The nucleotidyltransferase substrate binding protein from Burkholderiales is the target here, and the binder is a nanobody of 123 residues. The structures and the binding outcomes described below all come from computational prediction; none has been measured.

The target chain, which may be one domain of a larger protein, reads: MTDRDRERLLQLCEVVEREVQQLRATDAYLFQRPFTAERVASLREDERGAESVDAFVARFGRLQDTLGDKLIPALLRWVGNAPGPMIDNLRLLEKWGWLQDAEGWLETRQLRNRLIHEYELDEDVLVDALNTAHQRVTLLISTAQRLVEETRRRLTPL

The starting nanobody reads: QVQLQESGGGLVQAGSSLRLACAATGSTEDINRLGWYRQAPGKQRGMVAIIAVGGLTDYADSVKGRFTISRDNAKNTVYLQMNSLKPEDTATYYCHAHEIDVEGDDLESTNYWGQGTQVTVSS

Predicted structure:
Amino acid sequence: MTDRDRERLLQLCEVVEREVQQLRATDAYLFQRPFTAERVASLREDERGAESVDAFVARFGRLQDTLGDKLIPALLRWVGNAPGPMIDNLRLLEKWGWLQDAEGWLETRQLRNRLIHEYELDEDVLVDALNTAHQRVTLLISTAQRLVEETRRRLTPL
Amino acid sequence: QVQLQESGGGLVQAGSSLRLACAATGSTEDINRLGWYRQAPGKQRGMVAIIAVGGLTDYADSVKGRFTISRDNAKNTVYLQMNSLKPEDTATYYCHAHEIDVEGDDLESTNYWGQGTQVTVSS
Repeated sequence: MTDRDRERLLQLCEVVEREVQQLRATDAYLFQRPFTAERVASLREDERGAESVDAFVARFGRLQDTLGDKLIPALLRWVGNAPGPMIDNLRLLEKWGWLQDAEGWLETRQLRNRLIHEYELDEDVLVDALNTAHQRVTLLISTAQRLVEETRRRLTPL
Repeated sequence: QVQLQESGGGLVQAGSSLRLACAATGSTEDINRLGWYRQAPGKQRGMVAIIAVGGLTDYADSVKGRFTISRDNAKNTVYLQMNSLKPEDTATYYCHAHEIDVEGDDLESTNYWGQGTQVTVSS
């Protein structure tokens, strides 16, 4: 493994931390109160509120994609494993205890995609989707933080 | 585009303290690092202190224990507290922001610099 590969991993860790902070801030702002049917209905007349929901969905997806498509493959390669399809990588990390619920990762990705395309859904369905996404954000952030920790531990000279 | 504005420089006696501030404005969402660099006449610009979004800091050996970097996320402002100043700290101090773009196959870095603020430390 080269000095360039080490630098790439360090840069990916910094990017993930940035994306974690952005998602955390949007999540905290947006979910000061849980979503209700009334609040969802008001989004049609609340351009800033709607933009905040869009930002939440985008930041959720960006962190998940950066982890799944960039950091995880690079980390696996660094520790001597050839990365494969995303689900196989996630299951390997779950086996090692660095990630919980590889199957839930896929469910979370499907939830993000539904939120992008189903913004015009029935209010009760959108309420449930937004509040469920909020609860799954906590696991995504803790997973991101664990993977950054494991990566940096392996890059730090003894 | 990110714009950086420094303040707090000046002329002080050795042993004194100064606090530099740098406000970041514009499209700041993709910044992963803020920091301070300095350049004395005839020298290359060198890192003084950096702070990552996650809170991790790093310092040049020559300033460890004397300088402290901190960040106010609410104001998008980074500070450099400079204590026990020495004549060799005399330099133009530049605020720095580092942005990493992950949309391509390779990571691309963009660096933003302030105009600089002069710090002069007399004997």

Residues are numbered sequentially along each chain, not by an antibody scheme. In the predicted complex, the nanobody lies against helical parts of the target with all three of its loops. In CDR1, the backbones of binder E29 and D30 hydrogen-bond to target Q22 and R18, D30 also packs against R18, N32 packs against and hydrogen-bonds to E14, and R33 forms a salt bridge with E14. In CDR2, V53 packs against R18 and Q21. CDR3 supplies the greasy centre: I100 packs against Q11 and V15, V102 against V15, and L107 against Q11 and L12. The backbones of I100, G104 and D105 add hydrogen bonds to R18, K70 and R8. This design is the first baseline.

The mutant combining I100->W and L107->S, both in CDR3, is predicted to show weaker binding than the baseline. I100 and L107 both pack against Q11, and they reach V15 and L12 respectively; with the substitutions, the model no longer settles on a placement for the nanobody. A likely reason is that W is bulky for the space I100 fills while S is too small and polar to replace L107, but the pair does not show which change matters more. The baseline stays.

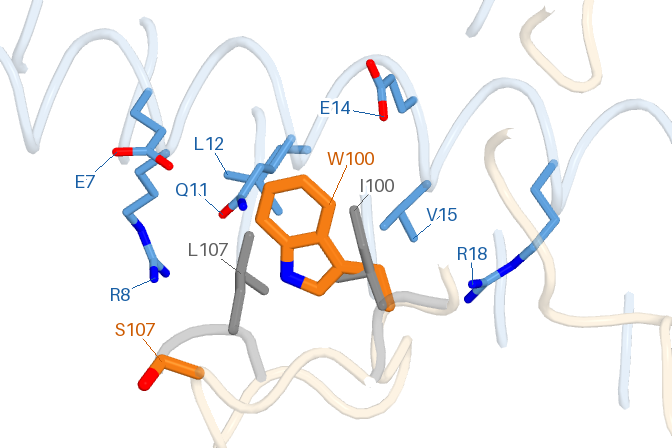
I100->W and L107->S, with the old side chains in gray, the new ones in orange and target residues including Q11, L12, V15 and R18 in blue. Dashes in these pictures mark polar contacts in a single prediction; the discussion ignores those that don't recur across predictions.

For S109->N, near the end of CDR3, target engagement is predicted to improve relative to the baseline. S109 makes only slight contact with Q11, whereas N109 hydrogen-bonds to it, plausibly because its longer amide side chain suits a polar partner. Elsewhere, E29 gains a salt bridge with target R59, and the hydrogen bond of N32 moves from E14 to R18. This mutant becomes the baseline.

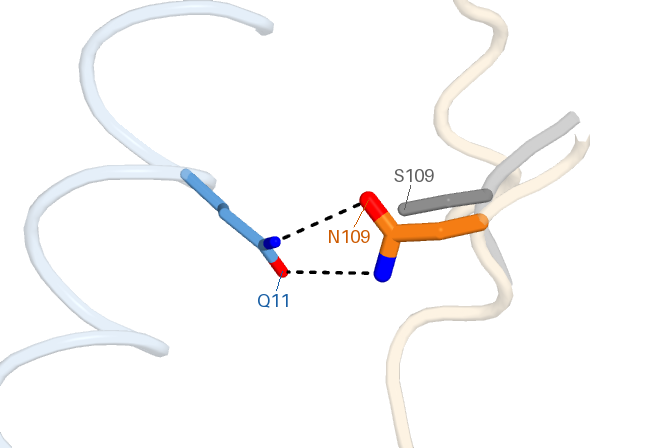
S109->N beside target residue Q11.

The G54->S substitution, in CDR2, may render the binder about as potent as the baseline at binding the target, by prediction. G54 has no lasting contact with the target, and S54 only grazes E17 and Q21. So small a side chain probably adds too little contact to matter. The baseline is unchanged.

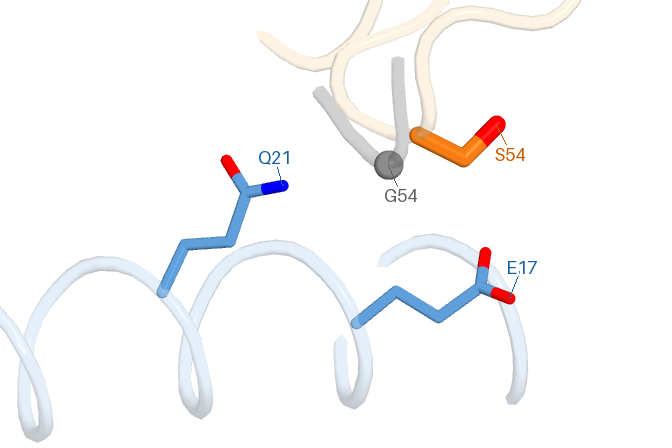
G54->S near target residues E17 and Q21.

The mutant carrying D106->S and L107->I, both in CDR3, is expected to show weaker binding than the baseline. Before the change, D106 forms a salt bridge with target R4, and L107 packs against R8, Q11 and L12; afterwards the predicted pose is no longer reliable. Losing the negative charge opposite R4 is a plausible cost, though the altered shape at position 107 may contribute and the two cannot be separated. Neither substitution is kept.

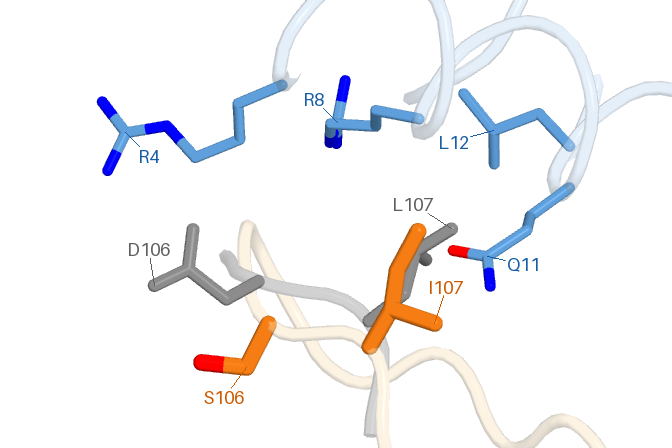
D106->S and L107->I, with target residues R4, R8, Q11 and L12.

For A52->F together with L56->R, both in CDR2, target engagement is predicted to improve relative to the baseline. A52 and L56 lack steady contacts, whereas F52 packs against E14. R56 sits near R152, a pairing of like charges that should not help by itself. V53 now also packs against E17 and I100 against E14, while V102 loses a backbone hydrogen bond to K70. The added surface of F52 is the likelier source of the gain, but this mutant alone does not prove it. Both substitutions are carried forward.

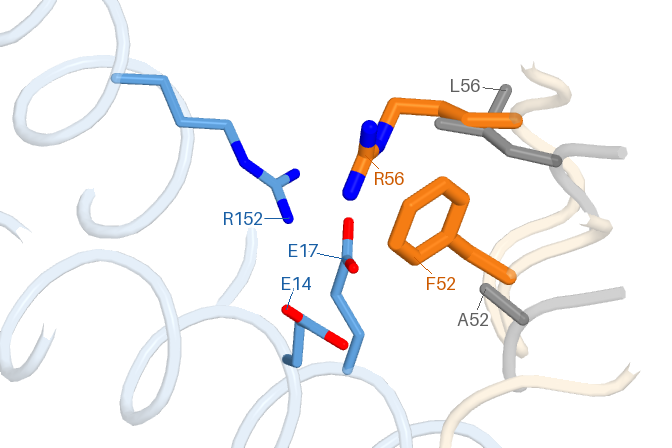
A52->F and L56->R, with target residues E14, E17 and R152.

I100->W, now tested alone, may render the binder far less potent at binding the target than the baseline, according to the prediction. I100 packs against Q11, E14 and V15, and its backbone hydrogen-bonds to R18. With W100 the model finds no dependable pose, which suggests that the large aromatic side chain does not fit where the smaller aliphatic one does. The baseline keeps I100.

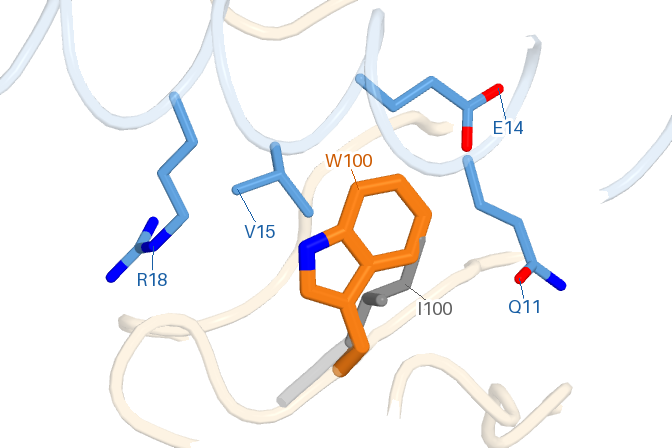
I100->W among target residues Q11, E14, V15 and R18.

The F52->H mutant, in CDR2, is predicted to show binding on par with the baseline. F52 packs against E14, while H52 touches it only lightly. Both side chains are aromatic, which may be why the exchange is tolerated despite the thinner contact. F52 remains in the baseline.

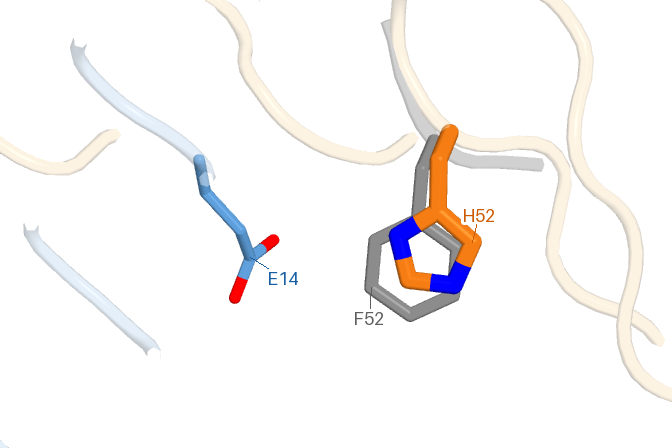
F52->H facing target residue E14.

For V102->Q, in CDR3, target engagement is predicted to fall far below that of the baseline. V102 packs against V15 and K70; Q102 leaves the model without a trustworthy pose. A polar amide is probably a poor substitute for a compact hydrophobic group beside V15. The baseline stays.

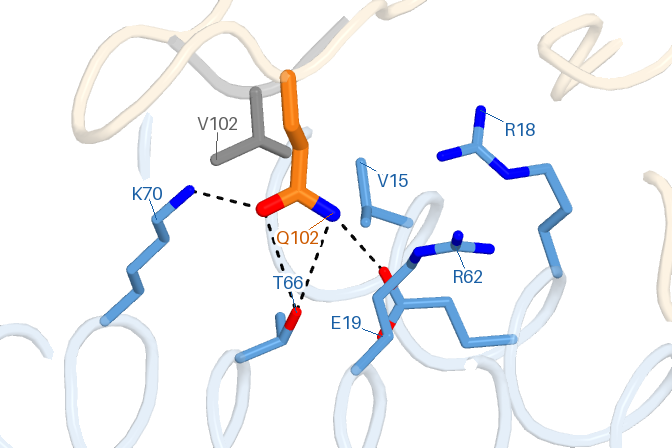
V102->Q, with target residues including V15, R18 and K70.

The I31->E substitution, in CDR1, may render the binder far less potent at binding the target than the baseline, as modelled. I31 makes only a glancing contact with R18, yet E31 costs the complex its confident placement. The contacts do not explain this, since an acid near R18 might have been expected to help. I31 is retained.

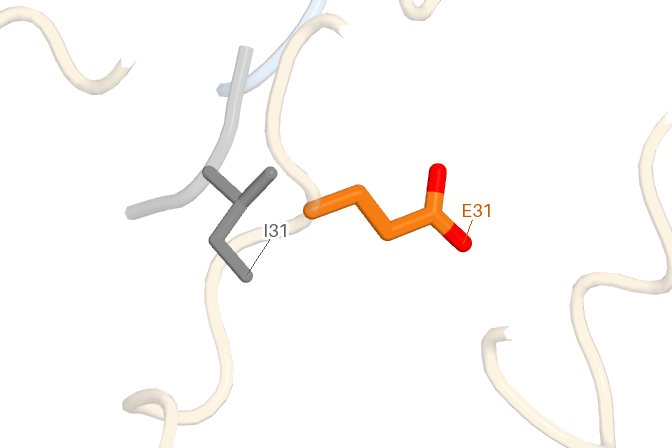
I31->E in CDR1, where no target residue lies close enough to be drawn.

The mutant with T28->V in CDR1 and E103->V in CDR3 is predicted to show stronger binding than the baseline. None of the four side chains, old or new, has a steady contact with the target. The differences appear elsewhere: D105 gains a salt bridge with K70, and D30 no longer packs against R18. Any benefit is therefore indirect, and the contacts do not say which substitution provides it. Both enter the baseline.

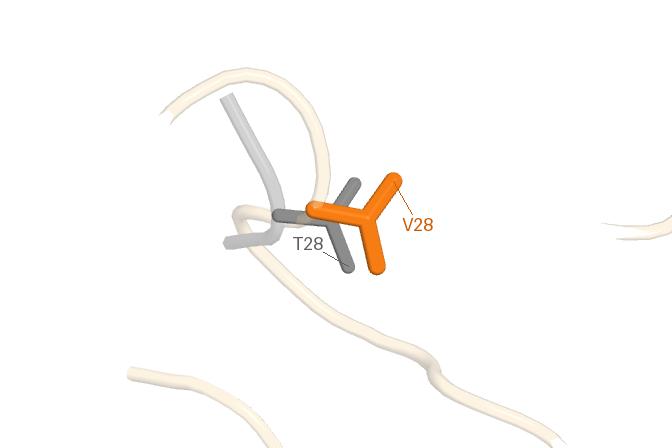
T28->V in CDR1, where no target residue lies close enough to be drawn.

For I100->L together with D105->E, both in CDR3, target engagement is predicted to be far weaker than in the baseline. I100 has the packing and backbone contacts already described, and D105 combines a backbone hydrogen bond to R8 with a salt bridge to K70. Neither position is placed reliably in the mutant. Both replacements preserve the general chemistry, so shape or length may matter here, though the pair does not reveal at which position. The baseline is unchanged.

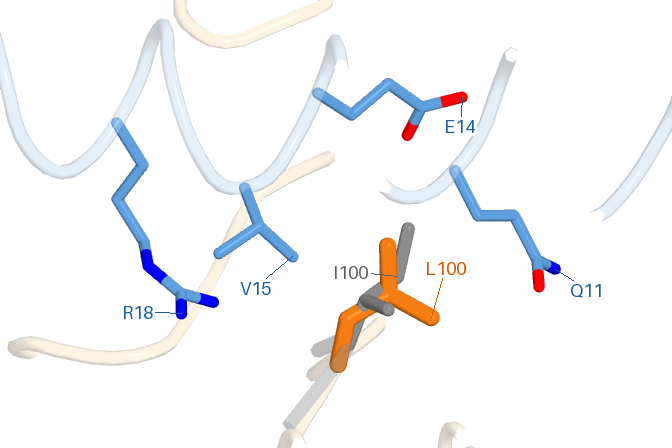
I100->L, with target residues Q11, E14, V15 and R18.

Combining I31->P with D105->Y may render the binder less potent at binding the target than the baseline, by prediction. P31 loses the light touch on R18. Y105 keeps the backbone hydrogen bond to R8 and packs against that residue, but it cannot replace the salt bridge with K70 because it lacks the acid's charge. D101 gains a salt bridge with R18, while the backbones of E29 and I100 and the side chain of N32 lose hydrogen bonds. The losses fit the outcome without assigning it to either substitution. The baseline stays.

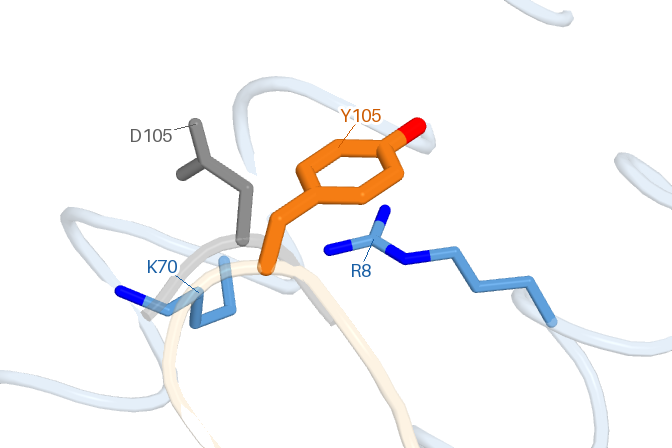
D105->Y, with target residues R8 and K70.

The H98->L mutant, altered in CDR3, is expected to show stronger binding than the baseline, according to the model. H98 scarcely meets Q11, and L98 has no steady contact at all. The one recorded gain is at V53, which now packs against Q21. That hardly accounts for the improvement, so the cause remains open. L98 is carried forward.

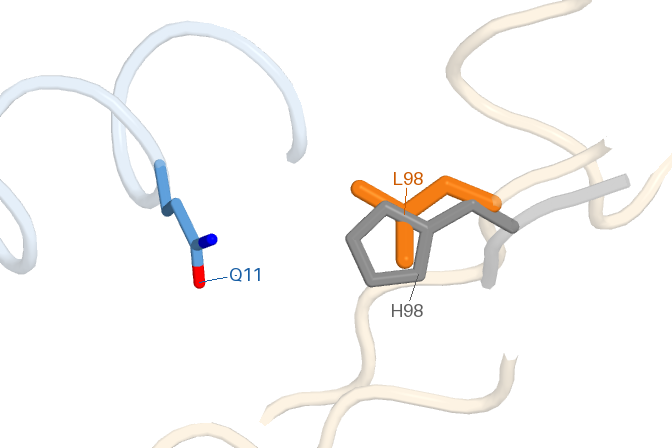
H98->L near target residue Q11.

For N32->H, in CDR1, target engagement is predicted to be far weaker than in the baseline. The side chain of N32 hydrogen-bonds to the backbone of E14 and to R18, and it also packs against R18. H32 yields no well-defined pose; its larger ring probably cannot take over the role of the compact amide. N32 is kept.

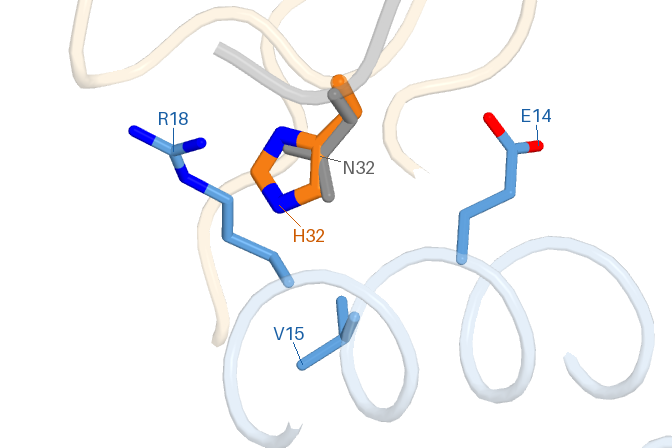
N32->H, with target residues E14, V15 and R18.

Joining R33->G in CDR1 to V53->L in CDR2 may render the binder far less potent at binding the target than the baseline, as computed. R33 forms salt bridges with E7 and E14 and packs against E14, while V53 packs against E17 and Q21. The mutant has no firm predicted placement. Removing a positive charge that faces two acids is a likely cause, although the pair does not rule out a cost from V53->L. The baseline is unchanged.

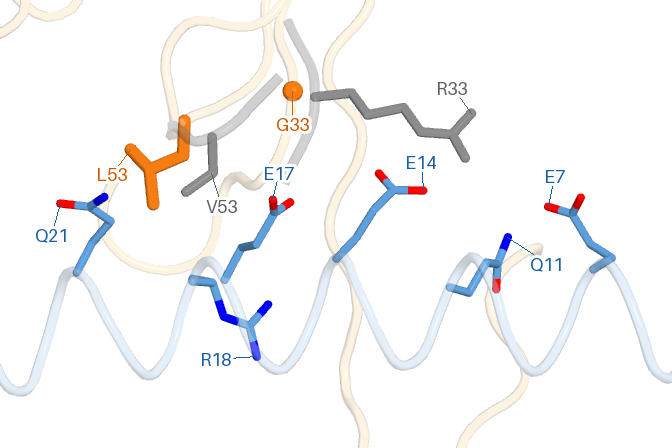
R33->G and V53->L, with target residues including E7, E14, E17 and Q21.

The F52->A mutant is predicted to show much weaker binding than the baseline. F52 packs against E14, and with A52 the modelled pose becomes uncertain. Since H52 is tolerated, the simplest inference is that this position now needs a sizeable aromatic side chain, which A52 does not offer. F52 stays.

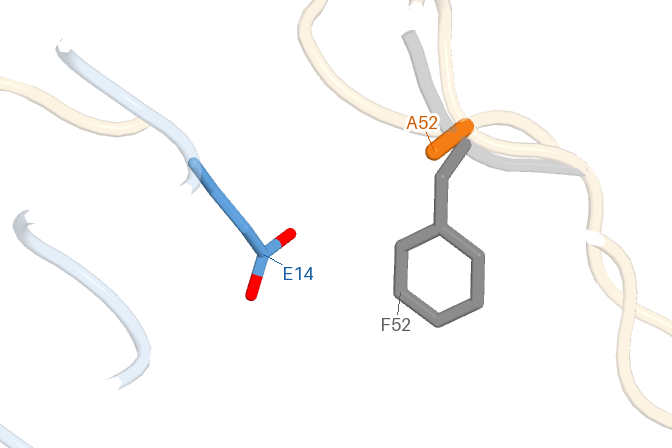
F52->A facing target residue E14.

For N32->G, target engagement is predicted to be reduced relative to the baseline. G32 has no side chain to replace the hydrogen bonds to E14 and R18 or the packing against R18. Nearby, R33 loses its salt bridge with E7 and its packing against E14. The missing amide is the probable cause. The baseline keeps N32.

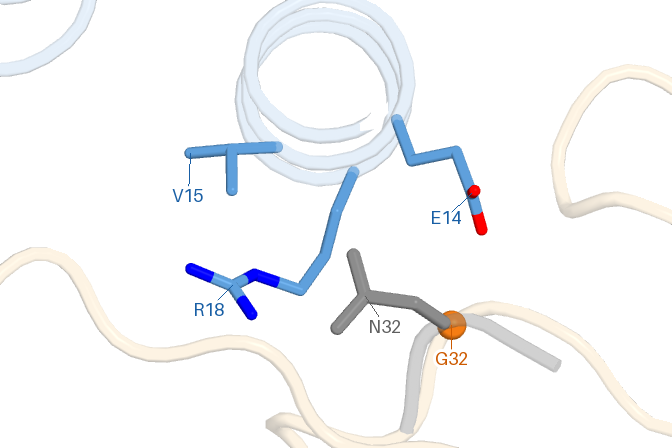
N32->G, with target residues E14, V15 and R18.

Pairing E29->T in CDR1 with L107->D in CDR3 may render the binder far less potent at binding the target than the baseline, by prediction. T29 keeps the backbone hydrogen bond to Q22, but D107 only brushes Q11, where L107 packs against R8, Q11 and L12. V102 shifts from K70 to L12, N32 no longer packs against R18, and D105 loses its backbone bond to R8. A charged side chain probably suits the contact with L12 poorly, though E29->T may also contribute. Neither substitution is kept.

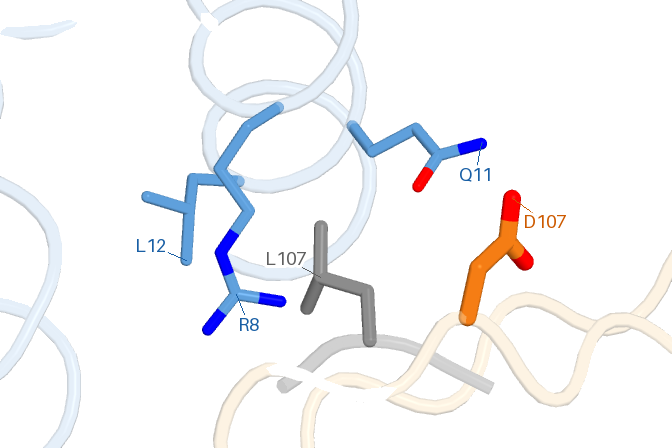
L107->D, with target residues R8, Q11 and L12.

The best design overall is therefore the baseline that H98->L established. It also carries S109->N, A52->F, L56->R, T28->V and E103->V, and it is predicted to bind far better than the starting nanobody, with a confidently modelled interface.

The final nanobody reads: QVQLQESGGGLVQAGSSLRLACAATGSVEDINRLGWYRQAPGKQRGMVAIIFVGGRTDYADSVKGRFTISRDNAKNTVYLQMNSLKPEDTATYYCHALEIDVVGDDLENTNYWGQGTQVTVSS

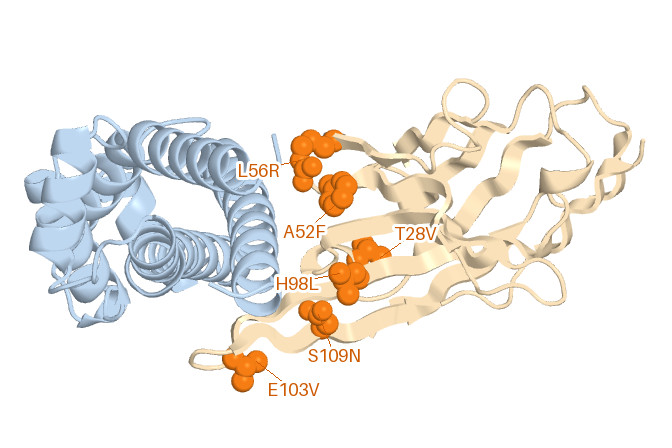
The final complex, with the target in pale blue, the nanobody in pale orange and the side chains that differ from the start as orange spheres.

Taken together, the predictions favor a binder that matches the mixed surface of this target. Against Q11, E14 and V15, they favor I at position 100; W fails there even alone, and L fails in combination with D105->E. V102, beside V15 and K70, should stay hydrophobic rather than become Q. L107 is best left alone, since S, I and D all accompany losses, though always with a second substitution. The polar and charged contacts need equal care. N32 serves E14 and R18 in a way that neither H nor G reproduces, and R33 suits the acids E7 and E14. An acid at 105 can pair with K70, but E and Y there are tested only in company. At position 52, an aromatic side chain facing E14 is favored over A, and N109 suits Q11. Position 31 should not receive E, while S at 54 brings no clear gain. The predicted benefits seen with V28, V103 and L98 have no direct explanation in the contacts, and they are better treated as features of this design than as general rules.